Q: The target is the B5 domain of the phenylalanine-tRNA ligase beta subunit from Wolbachia sp. subsp. Brugia malayi.

Target sequence: EADTKVSFDYQDVNKFGSVSVLPDEMFDILTKLGFSTDKKTENNWNVKVPSWRSDVTIPADLVEEVVRIYGYDKIKE

Starting antibody Fv, numbered sequentially along each chain: VH: QITLKESGPTLVKPTQTLTLTCTVSGFSLTKSGVHWIRQPPGKALEWLGVIYTTRYNYYNAAFMSRLTITKDNSKNQVVLTMNNMDPVDTATYYCARQGPGYESFDYWGQGTLVTVSS VL: DIQMTQSPSSLSASVGDRVTITCKASQDIDDYLAWYQQKPGKAPKLLIYDASNRATGVPDRFSGSGYGTDFTFTISSLQPEDIATYFCQQYYDTPYTFGQGTKLEIK

Co-folded model of the target and the binder:
């Protein structure tokens, strides 16, 4: 029963998501969604995935989560 | 049952392009990364790169200029292309699935020895 | 690149012996370390991940420990089928790198 863990370069959010999200915003979004994020290096973040998120298994899934929440925040503004 | 199998040429001449195909079964390429790793004879394993989606991949900087990894989810295939092969590239080439933890490799193909020689 | 240095490069032991292999990283890698078993002509098999967690189906005689730079892999009671080369792998940062291996033989 291993925890799902995903490592990714946070710059990929903007690169592959075609958005302009600040790193602190990305971190806050992931934290609010229940992910535990460790900024291991300047660019690489190691993320522990909550047990109820079986749909998050690869870095692309994290990018999608950040882009999704960022989009909701923009609508409210 | 999770399996990976490498296929492609076993003999390549210097300067030629190597193309290897990893055919997978028992897991979804849309939910798992697939890595390429090679082992030169008598030497340590070398990580070459990973593909997660058709546009989301990383390469070892040492090979980046001549390495491309692509995939076709409908065919359950991941393809390694390496240009400008040299005798030092002689190695057994493996594909492997993203494993538990952040990036261990839990299932590997049997490997295919590629010899680069005139 | 993070270098992984294993010790010893080879060792010979008897069935039933406790075997210990070490791996040292050139920088702090927390617990982002795996151990593999590779038998001649075969692909590597994952034994330990995150330094101390046994992979599914791995016998409990195999264990790992460590954090930071110094890691230990142990076989508590060596069996004849454990003849293989064992190596570590770090996944703290790319490129992921491997130790050179420890060849284990039975006397």

A: Every structure and every judgment about binding here comes from computation, not from measurement.

Q: What does the first step, light D50Q in CDR-L2, do?

A: It ranks worse than the starting design, which stays as the reference, the best design so far. Light Asp50 forms a salt bridge with target Lys5. Glutamine is polar but uncharged, and the variant has no reliable pose, so the negative charge probably matters.

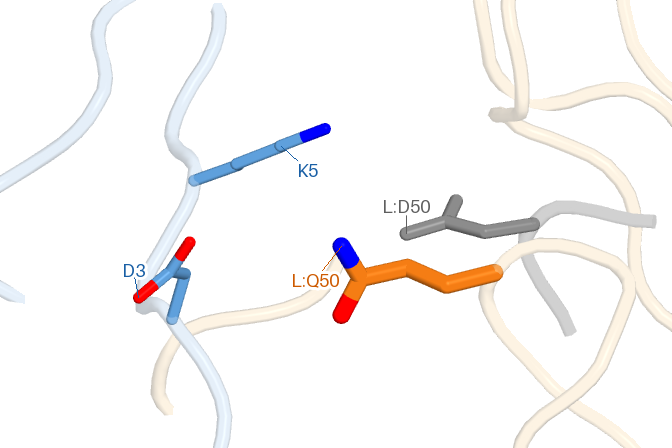
Light D50Q beside target Asp3 and Lys5, with the old side chain gray, the new one orange and target residues blue. Dashes in these pictures mark polar contacts in a single prediction; the discussion ignores those that don't recur across predictions.

Q: What about heavy Y56V in CDR-H2?

A: That is expected to be a weaker binder. Heavy Tyr56 hydrogen-bonds to target Asp12 and lies against a helical patch of Asp12, Phe16, Pro59, Ala60 and Val63. The valine variant cannot be placed with confidence, plausibly because valine lacks both the hydroxyl and the reach to cover this largely nonpolar surface.

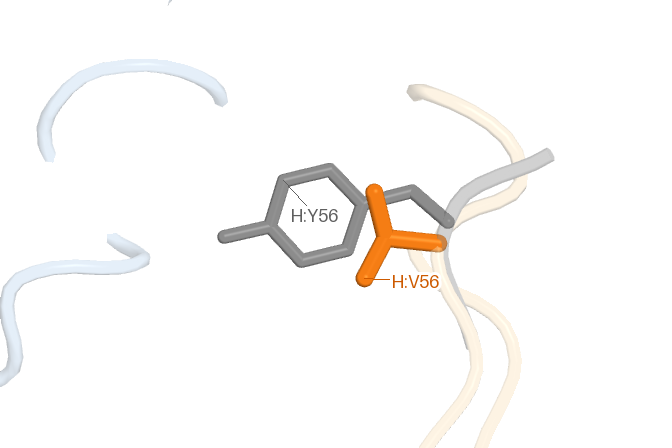
Heavy Y56V, with the old binder overlaid on the new pose and no target residue near enough to draw.

Q: And heavy Y52D, in the same loop?

A: The swap is computed to be unfavorable. Heavy Tyr52 rests on target Ile58 and Pro59, hydrophobic neighbors that likely suit a ring better than a short, charged aspartate. The new pose is uncertain.

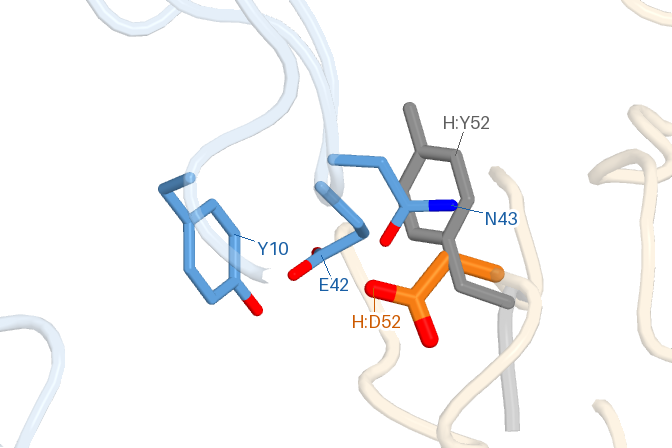
Heavy Y52D near target Tyr10, Glu42 and Asn43, with the old binder overlaid on the new pose.

Q: How does heavy Y52I + light D30S + light Y32H fare?

A: It ranks worse. In CDR-L1 of the reference, light Asp30 pairs with the charge of target Lys40, while light Tyr32 touches that lysine and hydrogen-bonds to target Asn46. Both change along with the heavy Tyr52 ring, and no dependable pose emerges, so no single swap can be blamed.

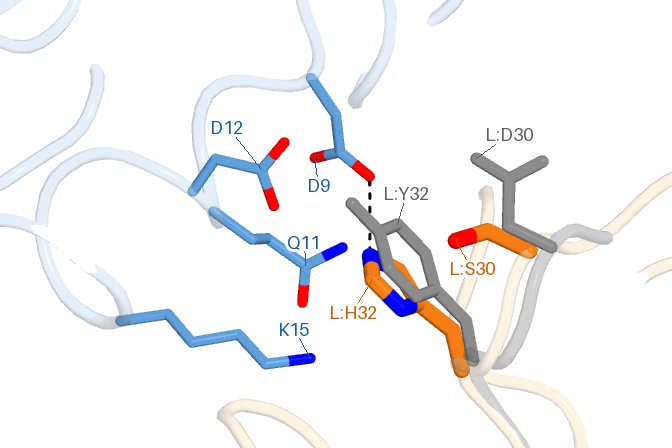
Light Y32H + D30S near target Asp9, Gln11, Asp12 and Lys15, with the old binder overlaid on the new pose.

Q: What comes of heavy Y52F + heavy Y102E + light D50Q?

A: A weaker binder is expected, with no settled pose. Heavy Tyr102 in CDR-H3 covers target strand residues Lys5, Val6, Ser7, Asn46 and Val47, which glutamate may do poorly. But light D50Q is already unfavorable alone, so the effects of the heavy swaps remain unknown.

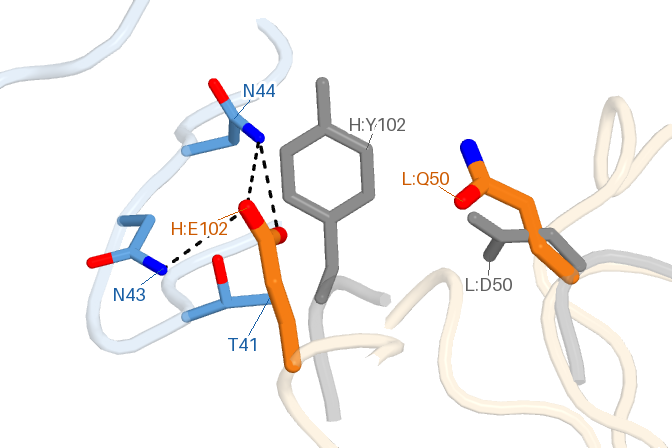
Heavy Y102E + light D50Q near target Thr41, Asn43 and Asn44, with the old binder overlaid on the new pose.

Q: And heavy R55F + heavy Y58K + light D50Q?

A: This ranks worse too. In CDR-H2, heavy Arg55 only grazes target Phe16, whereas heavy Tyr58 hydrogen-bonds to target Asp12. The replacements have no trustworthy placement, and losing the light Asp50 salt bridge again obscures what the other swaps do.

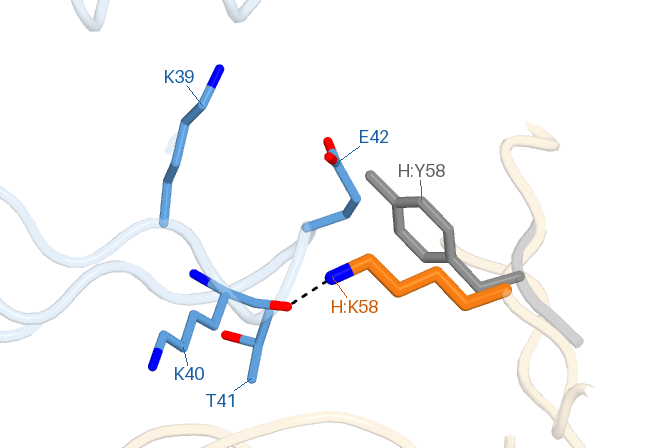
Heavy Y58K near target Lys39, Lys40, Thr41 and Glu42, with the old binder overlaid on the new pose.

Q: What does light D30W do by itself?

A: It is computed to be unfavorable. A bulky, neutral ring replaces the small acid paired with target Lys40, and the pose becomes uncertain. Tryptophan's size may be the trouble, rather than simply the missing charge.

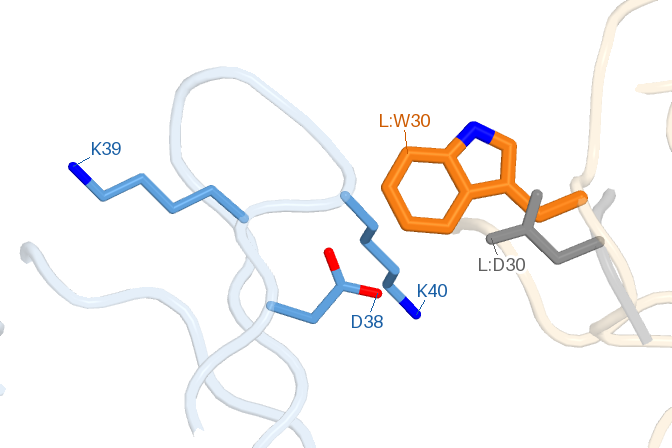
Light D30W beside target Asp38, Lys39 and Lys40.

Q: What about light Y32F?

A: It ranks about level with the reference and is not kept. Without the hydroxyl, the hydrogen bond to target Asn46 goes, and the ring touches target Lys5 and Asn46 instead of Lys40 and Asn46. Other losses include the light Asp30 salt bridge, but heavy Tyr58 gains contacts with target Asp9 and Pro59, which may compensate.

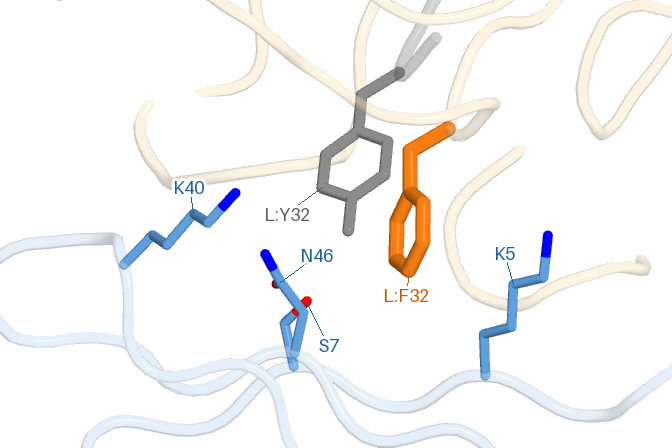
Light Y32F among target Lys5, Ser7, Lys40 and Asn46.

Q: How does heavy T30L in CDR-H1 turn out?

A: It is expected to be a weaker binder. Heavy Thr30 only brushes target Ile58, and the leucine variant has no reliable pose, so the contacts do not explain the result.

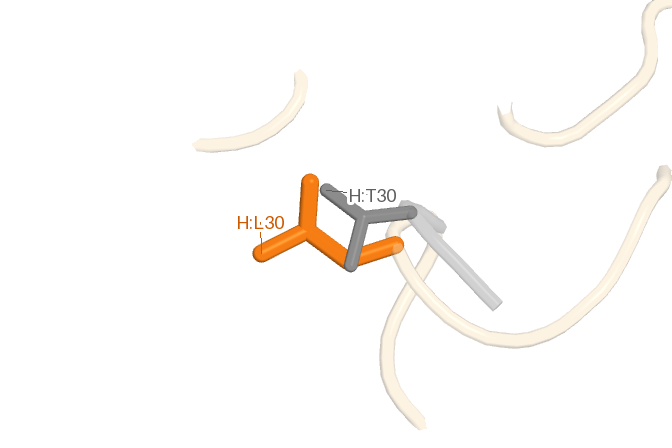
Heavy T30L, with the old binder overlaid on the new pose and no target residue within drawing range.

Q: And heavy T30I?

A: The ranking hardly moves, so threonine stays. Isoleucine brushes target Ile58 just as lightly. Heavy Lys31 shifts its hydrogen bond from the backbone of target Asp55 to that of Ser54, and light Tyr32 leaves target Lys40. Isoleucine shares threonine's beta branching, which may be why it is tolerated where leucine is not.

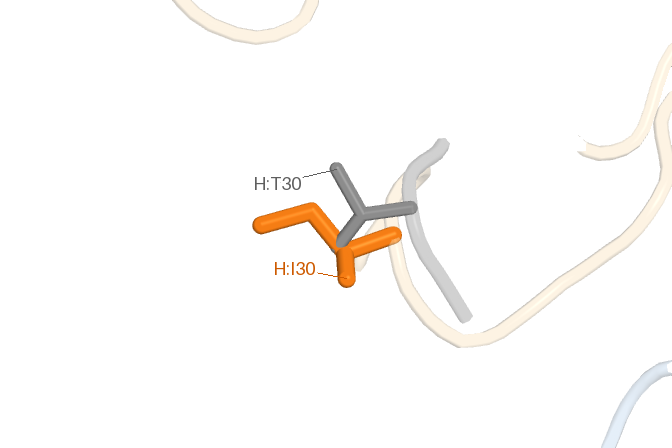
Heavy T30I, with no target residue close enough to draw.

Q: What happens with heavy K31F + light D30S + light Y32H?

A: The set is computed to be neutral, and the starting design remains the reference. Heavy Phe31 loses the bond to target Asp55 but keeps its backbone bond to target Thr57. Light Ser30 makes no steady contact, while light His32 still hydrogen-bonds to target Asn46. The light Asp30 salt bridge thus looks dispensable, and suspicion in the earlier set with these light swaps falls on heavy Y52I, without proof.

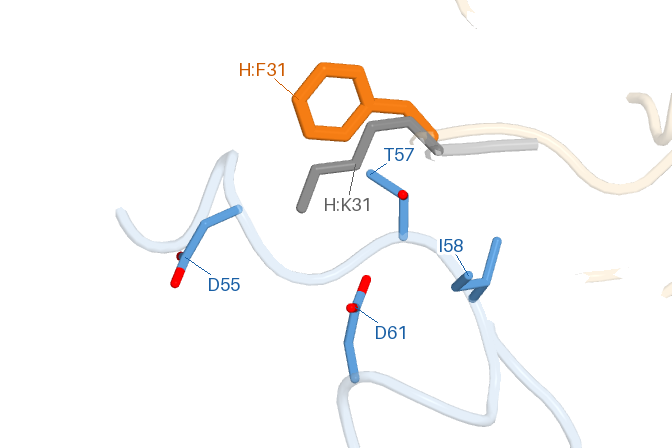
Heavy K31F beside target Asp55, Thr57, Ile58 and Asp61.

Q: What about heavy G101Y in CDR-H3?

A: It ranks far better and becomes the reference. Glycine scarcely reaches target Lys5, whereas tyrosine lies against target Ala2. Heavy Pro100 and Tyr102 now form backbone-to-backbone hydrogen bonds with target Lys5, and the light Tyr91 backbone bonds to target Lys40. The heavy Gln98 bond to target Thr57 and the light Asp30 salt bridge are lost. Beyond adding a ring, replacing flexible glycine may steady the loop in a shape that pairs with the target strand.

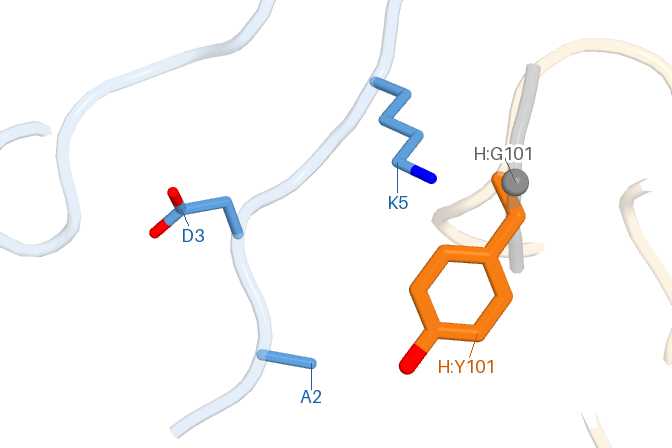
Heavy G101Y beside target Ala2, Asp3 and Lys5.

Q: And next door, heavy Y102Q?

A: That is expected to be a stronger binder and is carried forward. Glutamine keeps the backbone pairing and packing with target Lys5, gives up target Val6, Ser7 and Asn46, and adds a hydrogen bond to target Lys40. The new polar contact may outweigh the lost packing.

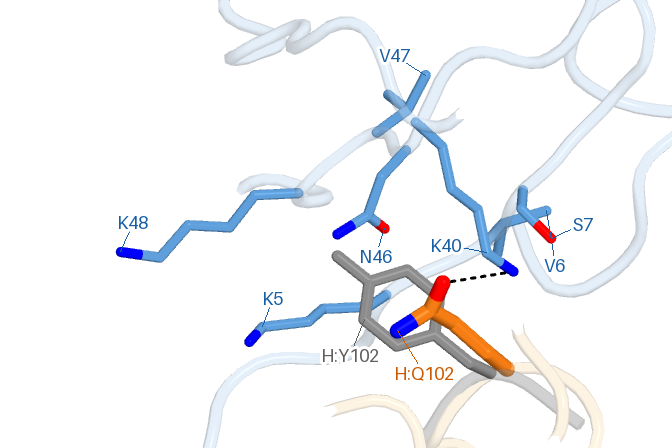
Heavy Y102Q among target Lys5, Val6, Ser7, Lys40 and Asn46.

Q: What does heavy K31H change?

A: Predicted binding is essentially unchanged, so lysine stays. Histidine keeps the bond to target Thr57, which runs through the binder's backbone and probably explains this position's tolerance. Elsewhere, light Tyr92 loses its bond to the target Lys40 backbone.

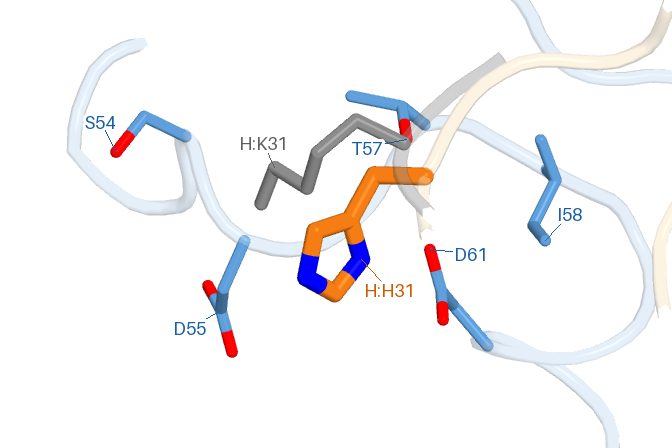
Heavy K31H beside target Ser54, Asp55, Thr57, Ile58 and Asp61.

Q: How does heavy G33M, also in CDR-H1, fare?

A: It ranks far worse. Heavy Gly33 makes only glancing contact with target Ile58, and methionine leaves the complex without a credible pose. There may be no room here for a long side chain.

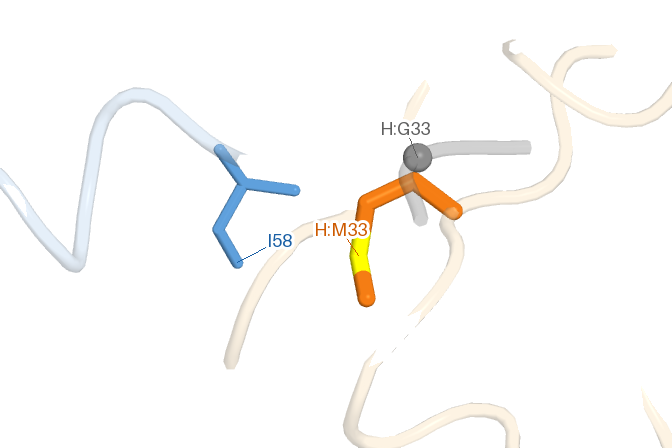
Heavy G33M beside target Ile58.

Q: What about heavy Q102Y + light Y32S + light Y92Q?

A: The combination is computed to be slightly favorable and becomes the reference. Restored heavy Tyr102 regains target Val6, Ser7 and Asn46 but lacks glutamine's bond to target Lys40. Light Ser32 loses the bond to Asn46 and only skims Lys40. In CDR-L3, light Gln92 keeps the bond to the Lys40 backbone without tyrosine's packing on target Lys40 and Thr41. No swap can take sole credit, though the preferred residue at heavy 102 may depend on its neighbors.

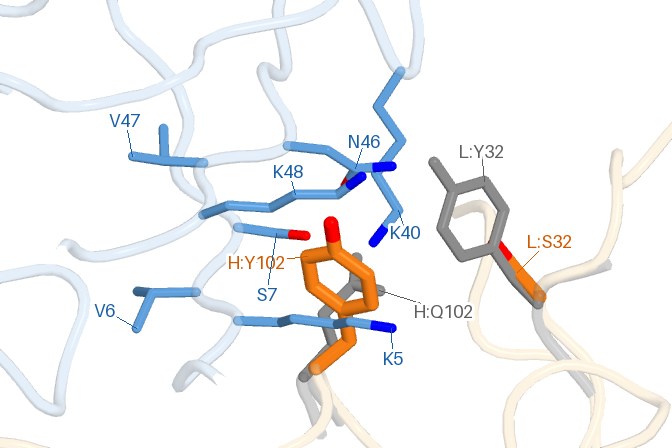
Heavy Q102Y + light Y32S among target Lys5, Val6, Ser7, Lys40 and Asn46.

Q: And light D50W?

A: A much weaker binder is expected. The salt bridge to target Lys5 cannot form, and no firm pose is found. As with glutamine, the missing charge is a likely cause, perhaps compounded here by bulk.

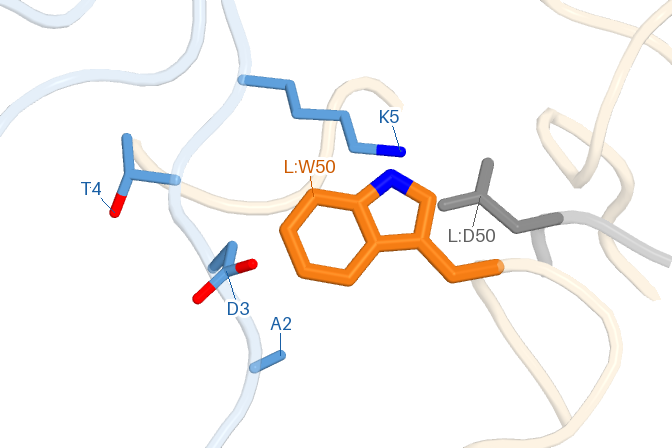
Light D50W beside target Ala2, Asp3, Thr4 and Lys5.

Q: What does light Q92T do?

A: It ranks about the same, so glutamine stays. Glutamine bonds to the backbone of target Lys40, while threonine touches that lysine and bonds to it through its own backbone, apparently an even trade.

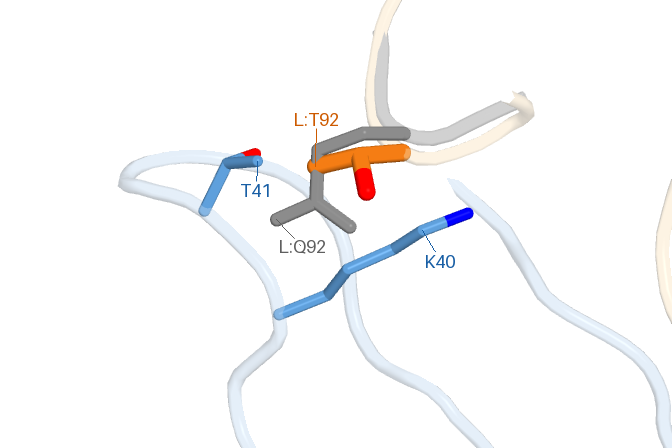
Light Q92T beside target Lys40 and Thr41.

Q: Which design is best overall?

A: The one carrying heavy G101Y + light Y32S + light Y92Q. It ranks far better than the start, with moderate confidence in its predicted interface.

Final sequence: VH: QITLKESGPTLVKPTQTLTLTCTVSGFSLTKSGVHWIRQPPGKALEWLGVIYTTRYNYYNAAFMSRLTITKDNSKNQVVLTMNNMDPVDTATYYCARQGPYYESFDYWGQGTLVTVSS VL: DIQMTQSPSSLSASVGDRVTITCKASQDIDDSLAWYQQKPGKAPKLLIYDASNRATGVPDRFSGSGYGTDFTFTISSLQPEDIATYFCQQYQDTPYTFGQGTKLEIK

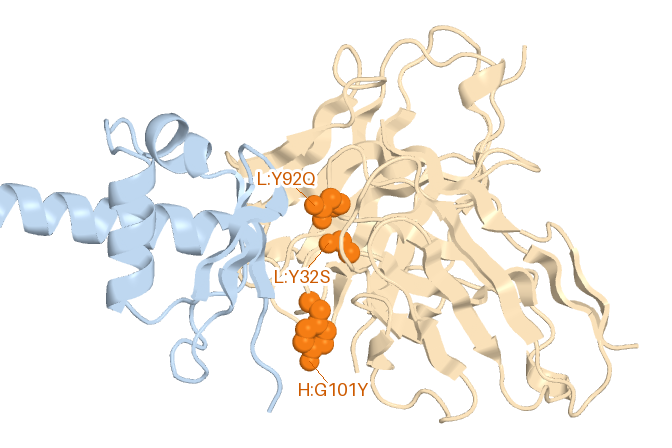
The whole final complex, with the target pale blue, the binder pale orange and side chains that differ from the start as orange spheres.

Q: So what does this target want from a binder?

A: The predictions favor engaging target Lys5 through both a salt bridge from light Asp50 and backbone pairing with CDR-H3. That pairing appears with tyrosine at heavy 101, the largest gain. Heavy 102 can offer tyrosine for strand packing or glutamine for a bond to target Lys40.

On the helical side, they favor aromatic rings at heavy 52 and 56 against the hydrophobic patch around target Pro59, with heavy Tyr56 and Tyr58 hydrogen-bonding to target Asp12. In the final model, target Lys40 takes a salt bridge from heavy Glu103 and hydrogen bonds from light Tyr91 and Gln92. Heavy 31, light 32 and light 92 accept varied side chains.

The predictions disfavor removing the charge at light 50, putting aspartate at heavy 52 or valine at heavy 56, and introducing leucine at heavy 30, methionine at heavy 33 or tryptophan at light 30.